The target is a DUF234 domain-containing protein from Mobiluncus mulieris.

Target sequence: MYTGRAAFQATVAPELNSFMGLGFEQIVADLFDRANTAGELAESYPTRGRWWGTDPDTRQAEEIDLVAGSKTTTLFMEAKWVNRPIGLDVLETLERRSTLVPTPRKRQKHYAIYAKQGFTSELVALAEKRPDLALYSFL

Starting minibinder sequence: MRKIEILEVNLSKNFEKAVDEAIEFAKEVLSPEDVREILEAMAKQDNDQVLIYEKGNNTLTFIYEKETKTVKLIKETIQ

Predicted complex (target, then binder):
Amino acid sequence: MYTGRAAFQATVAPELNSFMGLGFEQIVADLFDRANTAGELAESYPTRGRWWGTDPDTRQAEEIDLVAGSKTTTLFMEAKWVNRPIGLDVLETLERRSTLVPTPRKRQKHYAIYAKQGFTSELVALAEKRPDLALYSFL
Amino acid sequence: MRKIEILEVNLSKNFEKAVDEAIEFAKEVLSPEDVREILEAMAKQDNDQVLIYEKGNNTLTFIYEKETKTVKLIKETIQ
Repeated sequence: MYTGRAAFQATVAPELNSFMGLGFEQIVADLFDRANTAGELAESYPTRGRWWGTDPDTRQAEEIDLVAGSKTTTLFMEAKWVNRPIGLDVLETLERRSTLVPTPRKRQKHYAIYAKQGFTSELVALAEKRPDLALYSFL
Repeated sequence: MRKIEILEVNLSKNFEKAVDEAIEFAKEVLSPEDVREILEAMAKQDNDQVLIYEKGNNTLTFIYEKETKTVKLIKETIQ
């Protein structure tokens, strides 16, 4: 089986990954790799992954942009490239989807959201109270 | 150059054998404990799903099929 991910890793010049025809999922992975290497995340994550599957209750297809692992934590991450602030609905969806992913039970779950145009005041206030939630701006 | 390896295991026939084979297959990407817990969670699931992990030059994909209770593991290594 050939995947689009392997093609991007093997053939694409790294400096041309913005709008240029690369899938958004590769942009998310590149953002994660940069932040992870730079020490900008809560911890270092040696593994990086992605998940998709069917919710057995609703039978709808679901996916999570990035699922990363450390010894103590599974990180679930979404990135939103939209011209509006990101609100609680995106976090709630990410949390619900995370319950569908087969992850080690001993790891705590953390959540990260990257947004182009920032976040609503409600989500910012929540993140200030929740150490398991991190919000990042592209800009 | 890349190398592609495939392992298929059945989670309902002999779960411990499936775990042992998957642990050896996935050793460059995931710890034995991680592999076991992922397969335990997949065995409890009532849905088809794909989980992908990357580490270093290895990409490891789990494809679970609920109808047959099988997991196909695909490991792609860039050499």

All structures and binding changes described here are computational predictions, not laboratory measurements.

## Variant 1: Ile52Glu

Q: Characterise the effect of the binder mutation Ile52Glu on binding to the target.

A: Neutral: predicted binding is essentially unaltered. In the parent, here the starting design, Ile52 of strand 2 forms a backbone hydrogen bond with target Arg50 and rests against target Trp52. The variant cannot be placed reliably on the target, so the glutamate's contacts are unknown. The parent is kept.

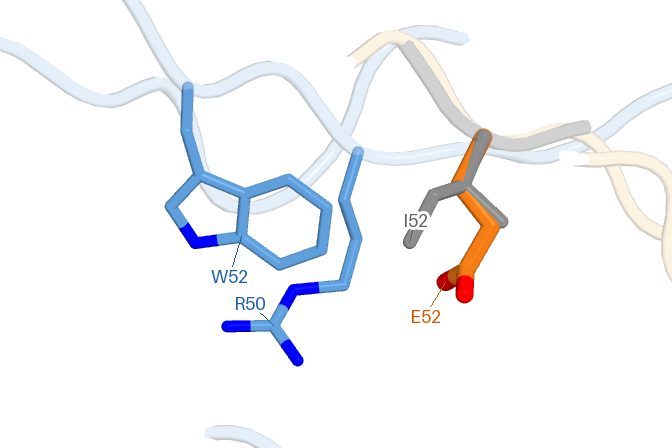
Ile52Glu near target Arg50 and Trp52, with the old side chain in gray, the new one in orange and target residues in blue. In every panel, a dashed line is a polar contact in that particular model; the text follows the consensus of the predictions, so the two can differ.

## Variant 2: Asn47Glu, Lys55His

Q: Do Asn47Glu and Lys55His weaken binding?

A: No, predicted binding looks unaffected. At binder loop position 47, glutamate keeps the contact with target Pro56 but trades a hydrogen bond to the target Thr54 backbone for a salt bridge with target Arg59. In strand 2, Lys55 lies against target Thr47, whereas histidine only grazes target Pro46 and Thr47. The gains and losses may cancel, and neither mutation is kept.

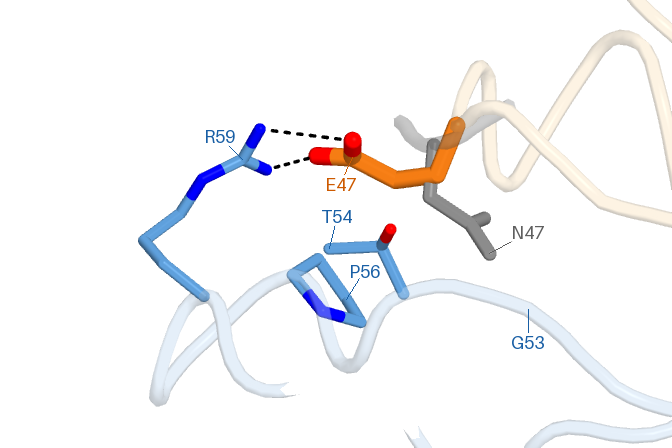
Asn47Glu with target Gly53, Thr54, Pro56 and Arg59.

## Variant 3: Lys44Glu, Gln49Ser

Q: Identify the impact of Lys44Glu and Gln49Ser on binding strength.

A: Predicted binding strength increases. Lys44, in binder helix 2, has no lasting target contact, while glutamate forms a salt bridge with target Arg105. In strand 2, Ser49 preserves glutamine's hydrogen bond to target Trp51 and its contact with target Pro102. Binder Leu30 now meets target Thr47, although binder Glu37 and Glu40 lose their bonds to target Arg105.

Reversing a positive charge near an arginine plausibly helps, but neither mutation is tested alone. Both enter the new parent.

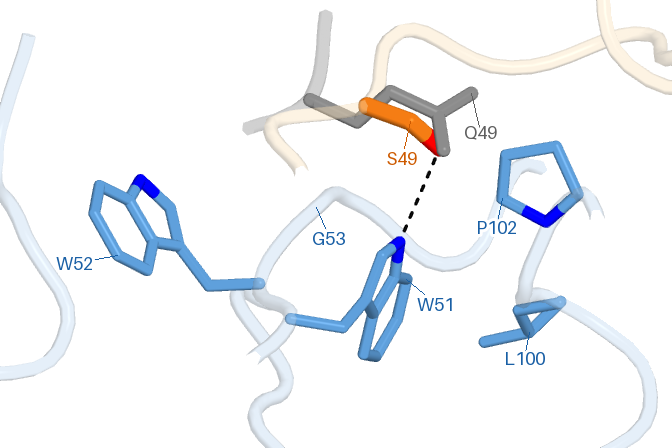
Gln49Ser with target Trp51, Trp52, Gly53, Leu100 and Pro102.

## Variant 4: Ala41Glu, Gln45Phe

Q: Would ordering Ala41Glu with Gln45Phe give me a better binder than I have now?

A: No, it is predicted to be a worse binder. Ala41 in helix 2 sits against target Pro102 and Thr103. Binder loop residue Gln45 touches the same proline and hydrogen-bonds to the target Leu100 backbone. Larger side chains might crowd this patch, but the variant's placement is too uncertain to show a cause. The parent stays.

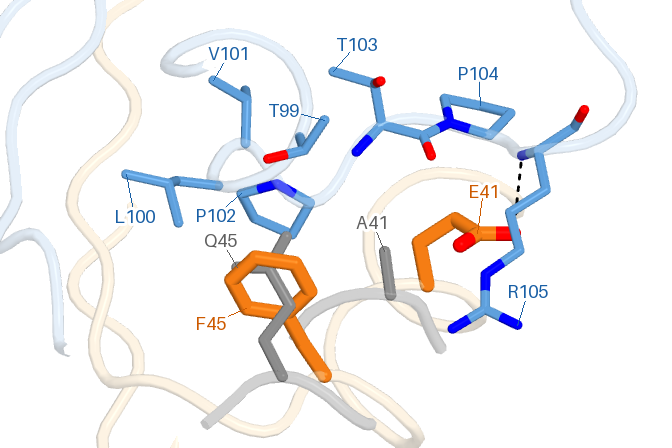
Ala41Glu and Gln45Phe beside the target segment from Thr99 to Arg105.

## Variant 5: Val29Ser

Q: Is the Val29Ser variant a stronger binder than the parent?

A: No, it is modelled as roughly equivalent. Position 29, in binder helix 1, only brushes target Thr47 as either valine or serine, which suggests that it contributes little. Contacts between binder Leu30 and target Thr47, and between binder Leu51 and target Pro102, disappear without evident cost. Valine is retained.

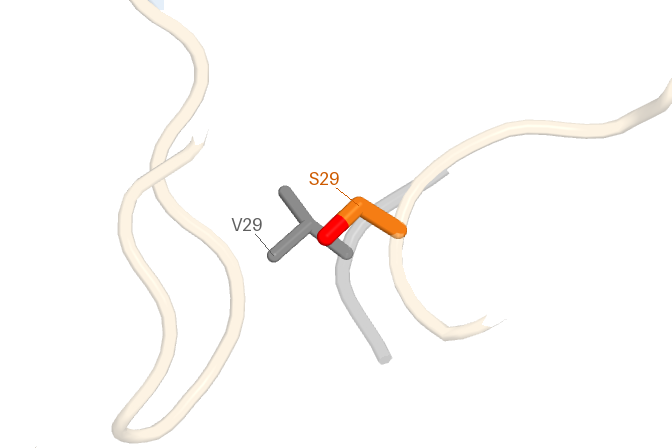
Val29Ser, with no target residue near enough to be drawn.

## Variant 6: Gln45Ser, Asp46Asn

Q: Characterise the effect of Gln45Ser and Asp46Asn on binding to the target.

A: Neutral: computed binding is about the same. Shortening binder loop residue 45 removes its hydrogen bond to the target Leu100 backbone and its contact with target Pro102. Its neighbour at 46 stays at the fringe of target Pro56. The glutamine's contacts appear dispensable in this setting, and the parent is unchanged.

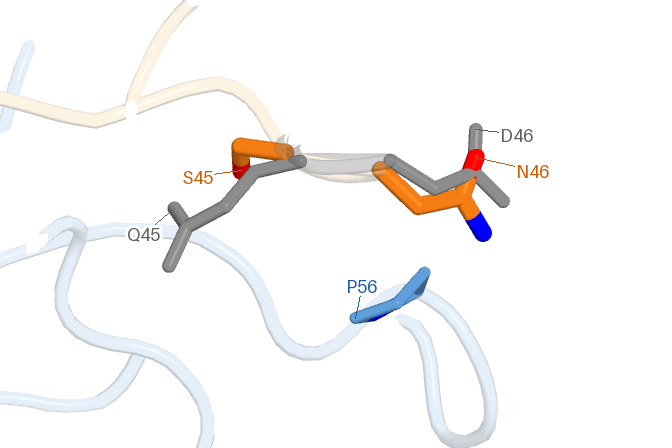
Gln45Ser and Asp46Asn near target Pro56, with the parent overlaid on the variant's pose.

## Variant 7: Ile52Glu

Q: Does Ile52Glu weaken binding in a parent that carries Glu44 and Ser49?

A: No, it is predicted to strengthen binding greatly. Like isoleucine, Glu52 pairs with the target Arg50 backbone and lies against target Trp52. Binder Tyr53 gains a contact with target Thr47, while binder Gln45 loses its hydrogen bond to target Leu100.

These small shifts do not explain so large a gain. A negative charge may suit the surroundings of target Arg50, though no salt bridge appears. Since the same mutation is neutral in variant 1, its benefit seems to depend on Glu44, Ser49 or both. Glu52 is carried forward.

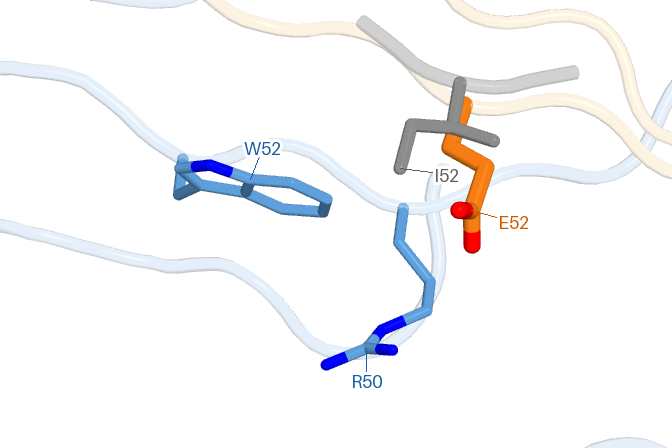
Ile52Glu beside target Arg50 and Trp52.

## Variant 8: Glu37Tyr, Asp46Ile

Q: Identify the impact of Glu37Tyr and Asp46Ile on binding strength.

A: Predicted binding strength decreases sharply. In helix 2, Tyr37 still touches target Pro104 but cannot replace glutamate's salt bridge with target Arg107. In the binder loop, Ile46 makes fuller contact with target Pro56, and binder Tyr53 gains contact with target Arg48. The lost charge pair may outweigh this packing, although either mutation could be responsible. Both are discarded.

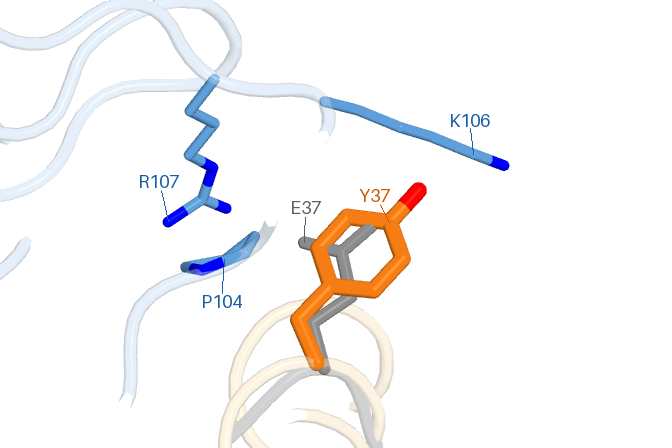
Glu37Tyr with target Pro104, Lys106 and Arg107.

## Variant 9: Asp34Gly, Met42Phe

Q: Would ordering Asp34Gly with Met42Phe give me a better binder?

A: No, a much worse binder is expected. Both positions lie in helix 2. Gly34 gives up the salt bridge with target Arg107, and glycine generally destabilises helices. Phe42 meets target Pro102 as methionine does, but binder Ser49 loses that proline and swaps its hydrogen bond to target Trp51 for simple packing. Binder Glu44 gains contact with target Arg105. A looser helix, crowding by the ring, or both could explain the decline. The parent stands.

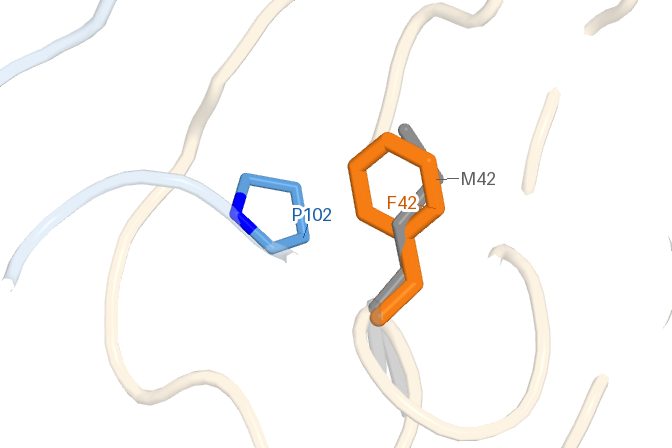
Met42Phe next to target Pro102.

## Variant 10: Ala41Thr, Glu52Asp

Q: Is the variant with Ala41Thr and Glu52Asp a stronger binder than the parent?

A: No, it is predicted to be far weaker. Thr41 adds a hydrogen bond to the target Thr103 backbone. Asp52 adds one to the target Arg50 backbone but no longer reaches target Trp52. Binder Asp34 and Ile38 gain contact with target Pro104, binder Glu37 exchanges its salt bridge with target Arg107 for a bond to the target Arg105 backbone, and binder Leu30 leaves target Thr47.

Aspartate may be too short, or threonine may displace helix 2. Despite the added hydrogen bonds, neither is kept.

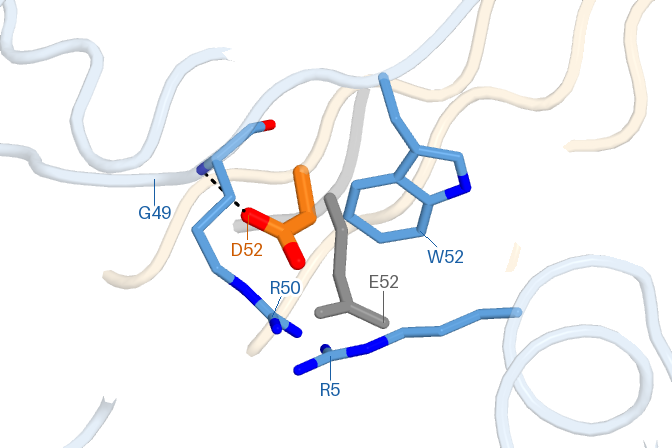
Glu52Asp with target Arg5, Gly49, Arg50 and Trp52.

## Variant 11: Val50Leu, Glu54Asn

Q: Characterise the effect of Val50Leu and Glu54Asn on binding to the target.

A: Unfavourable: predicted binding suffers. Both strand 2 positions keep their backbone pairing, 50 with target Trp52 and 54 with target Arg48. Leu50 also reaches target Phe8, but neutral Asn54 loses the salt bridge with target Arg48. That loss is a likely cause, though leucine's effect cannot be separated from it. The parent is retained.

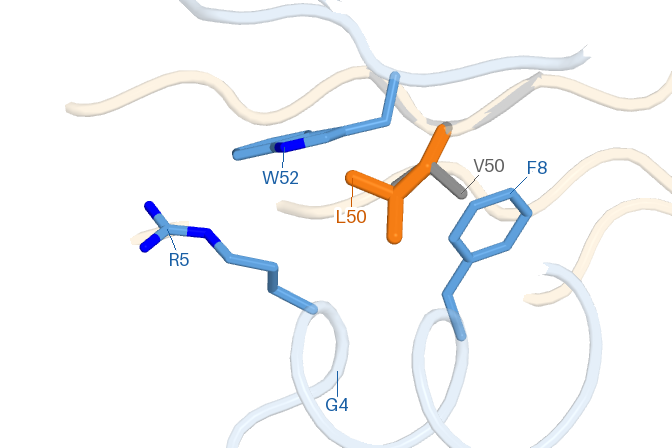
Val50Leu with target Gly4, Arg5, Phe8 and Trp52, with the parent overlaid on the variant's pose.

## Variant 12: Asn47Phe

Q: Does Asn47Phe weaken binding?

A: Yes, the predicted loss is large. Binder Asn47 hydrogen-bonds to the backbones of target Thr54 and Leu100. Phenylalanine touches target Pro56 and Leu100 but has no polar group to make those bonds. Binder Leu30, Glu37 and Ala41 also lose their respective links to target Thr47, Arg107 and Thr103, suggesting that this loop helps seat the whole binder. Asn47 stays.

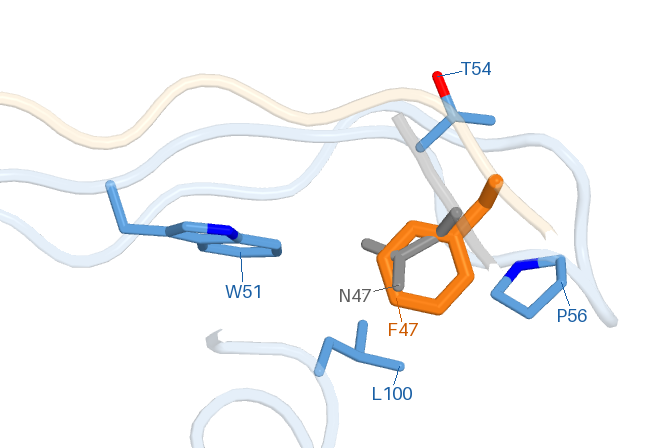
Asn47Phe among target Trp51, Thr54, Pro56 and Leu100.

## Variant 13: Leu51Ser, Glu52Tyr

Q: Identify the impact of Leu51Ser and Glu52Tyr on binding strength.

A: Computed binding strength falls steeply. Leu51 in strand 2 nestles against target Trp51 and Pro102, which serine hardly reaches. Tyr52 keeps the backbone pairing and lies along target Arg50 and Trp52, but has no charge. Among other shifts, the binder again loses its Leu30 contact, its Glu37 salt bridge and Ala41's contact with target Thr103. Reduced hydrophobic packing and the missing charge may both contribute. Neither mutation is adopted.

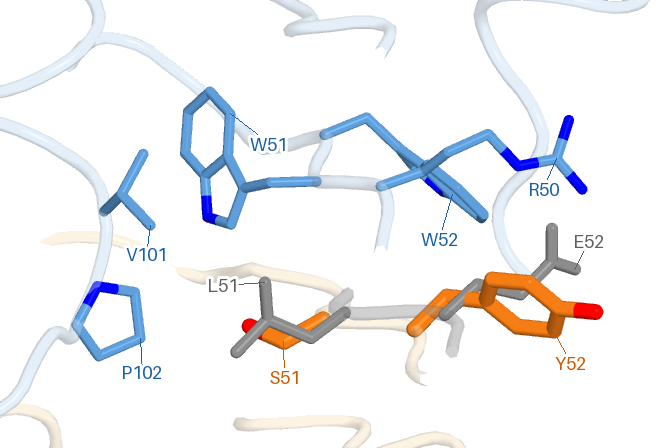
Leu51Ser and Glu52Tyr with target Arg50, Trp51, Trp52, Val101 and Pro102.

## Variant 14: Glu54Ile

Q: Would ordering Glu54Ile give me a better binder than I have now?

A: No, the prediction is a far worse binder. Isoleucine keeps the backbone hydrogen bond with target Arg48 but loses the salt bridge to it. Binder contacts with target Thr47 and Thr103 also diminish, and the bond to target Leu100 passes from binder Asn47 to Gln45. Together with variant 11, this suggests that position 54 needs its charge as well as its backbone pairing. Glu54 remains.

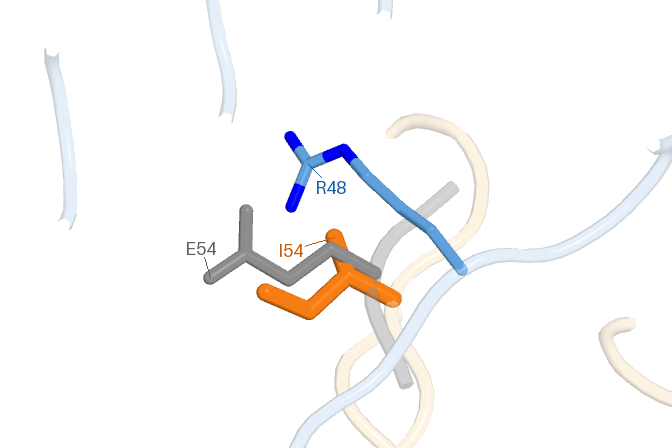
Glu54Ile opposite target Arg48.

## Variant 15: Gln45Ala, Glu52Leu

Q: Is the variant with Gln45Ala and Glu52Leu a stronger binder than the parent?

A: No, it is modelled as weaker. Ala45 loses touch with target Pro102, and binder Tyr53 with target Thr47. Leu52 reproduces glutamate's contacts with target Arg50 and Trp52. Because variant 6 tolerates a short residue at 45, the missing charge at 52 is the likelier cause, though that comparison involves an earlier parent. Both mutations are dropped.

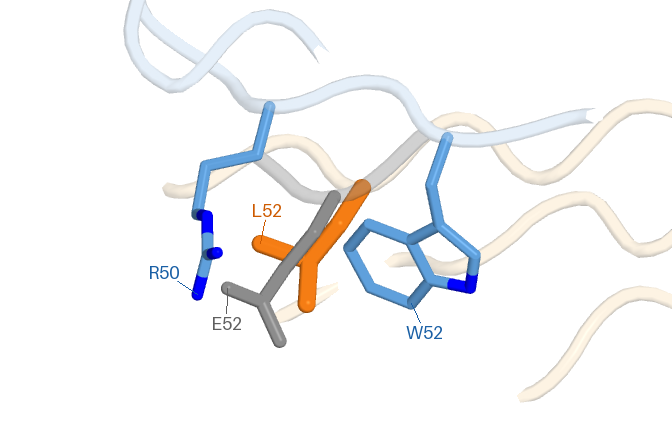
Glu52Leu beside target Arg50 and Trp52.

## Variant 16: Glu37Val, Met42Leu

Q: Characterise the effect of Glu37Val and Met42Leu on binding to the target.

A: Unfavourable: predicted binding suffers badly. In helix 2, Val37 still meets target Pro104 and Leu42 still meets target Pro102, but the salt bridge from 37 to target Arg107 is gone. Binder Asp48 loses its backbone pairing with target Thr54 and binder Tyr53 leaves target Thr47, while binder Gln45 regains its bond to target Leu100. As in variant 8, Glu37 is implicated without being isolated. The parent is kept.

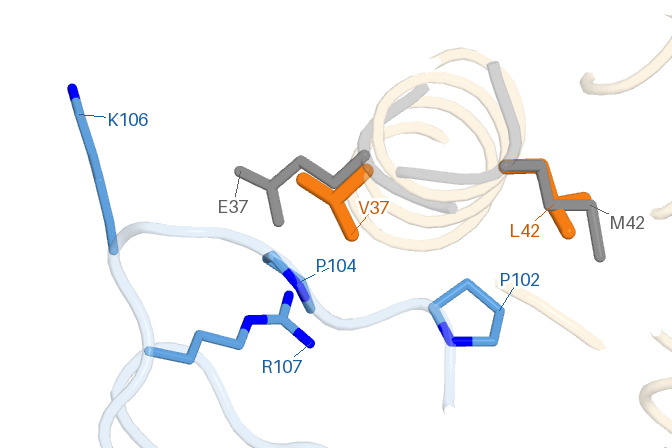
Glu37Val and Met42Leu with target Pro102, Pro104, Lys106 and Arg107.

## Variant 17: Asp34Tyr

Q: Does Asp34Tyr weaken binding?

A: No, it is predicted to strengthen it. This helix 2 position gives up its salt bridge with target Arg107, and tyrosine instead lies against that arginine and target Gly69. Binder Gln45 also recovers its hydrogen bond to the target Leu100 backbone. A broad ring can cover the surface beside a glycine and along an arginine, which may be worth more here than the charge pair. Tyr34 joins the parent.

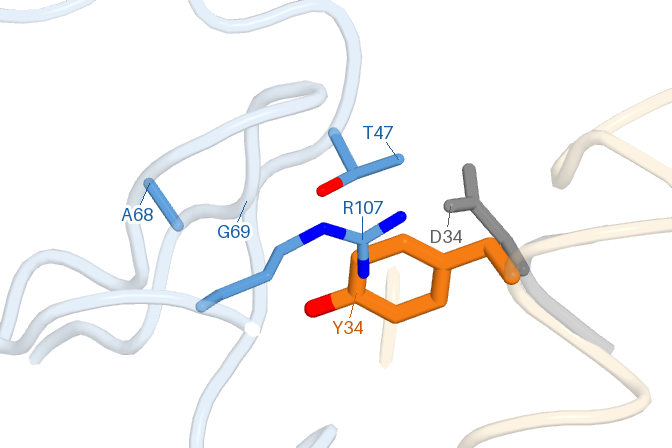
Asp34Tyr with target Thr47, Ala68, Gly69 and Arg107.

## Variant 18: Leu30Phe, Val50Ile

Q: Identify the impact of Leu30Phe and Val50Ile on binding strength.

A: Modelled binding strength increases. Binder loop residue 30 still contacts target Thr47, and strand residue 50 keeps both its backbone bond and its packing with target Trp52. The partners are unchanged, so the contacts give no clear explanation. Somewhat larger hydrophobic side chains may fill the same sites better. Both mutations are carried forward, with their separate contributions unknown.

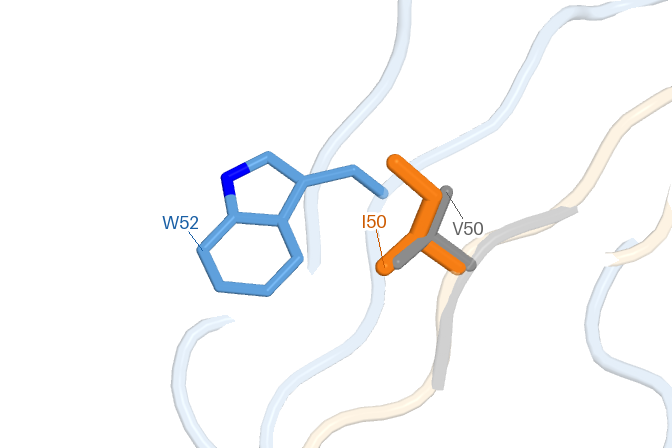
Val50Ile against target Trp52.

## Variant 19: Tyr34Asp

Q: Would ordering Tyr34Asp give me a better binder than I have now?

A: No, a worse binder is predicted. Aspartate restores the salt bridge with target Arg107 but sacrifices the ring's packing against target Gly69, Pro104 and Arg107. Binder Gln45 loses a hydrogen bond to the target Val101 backbone, and binder Lys55 leaves target Thr47. This supports the inference from variant 17 that aromatic packing serves position 34 better. Tyr34 stays.

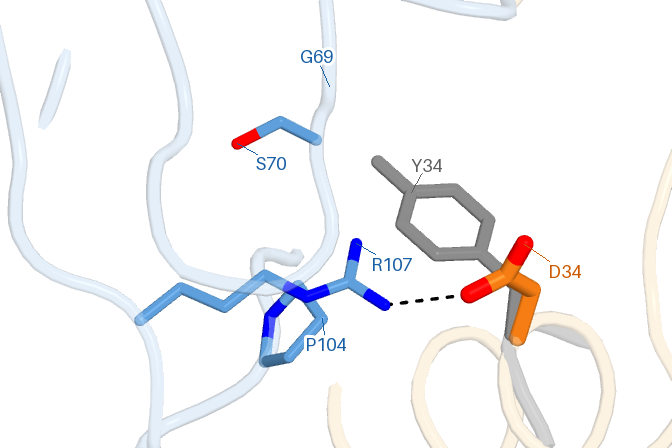
Tyr34Asp with target Gly69, Ser70, Pro104 and Arg107.

## The final design

Variant 18 is the best design overall and is predicted to bind far better than the start, with a confidently modelled interface. It carries Leu30Phe, Asp34Tyr, Lys44Glu, Gln49Ser, Val50Ile and Ile52Glu.

Final sequence: MRKIEILEVNLSKNFEKAVDEAIEFAKEVFSPEYVREILEAMAEQDNDSILEYEKGNNTLTFIYEKETKTVKLIKETIQ

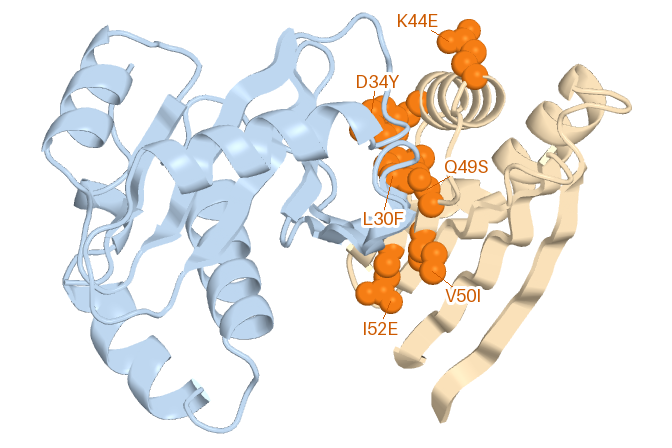
The final complex, with the target in pale blue, the binder in pale orange and side chains that differ from the start as orange spheres.

## What this target wants

The predictions favor a binder whose residues 48, 50, 52 and 54 pair backbone to backbone with target Thr54, Trp52, Arg50 and Arg48. Along this stretch, they favor glutamate at 54 for its salt bridge and glutamate at 52, at least alongside Glu44 and Ser49. Hydrophobic Ile50 and Leu51 suit the target's tryptophans, while polar Asn47 bonds to the target backbone and Ser49 to target Trp51.

In helix 2, the favored combination is aromatic Tyr34 and acidic Glu37 facing target Arg107, with small Ala41 and flexible Met42 against target Pro102. In the preceding binder loop, Phe30 covers target Thr47. Several of these preferences rest on paired mutations, and Glu44 has no steady target contact in the final model.

The clearest changes to avoid are replacing binder Asn47 or Glu54 with a hydrophobic residue. Predicted binding also falls in paired variants that remove the charge at 37, replace Glu52 or Met42, enlarge Ala41, shrink Leu51 or put glycine at 34.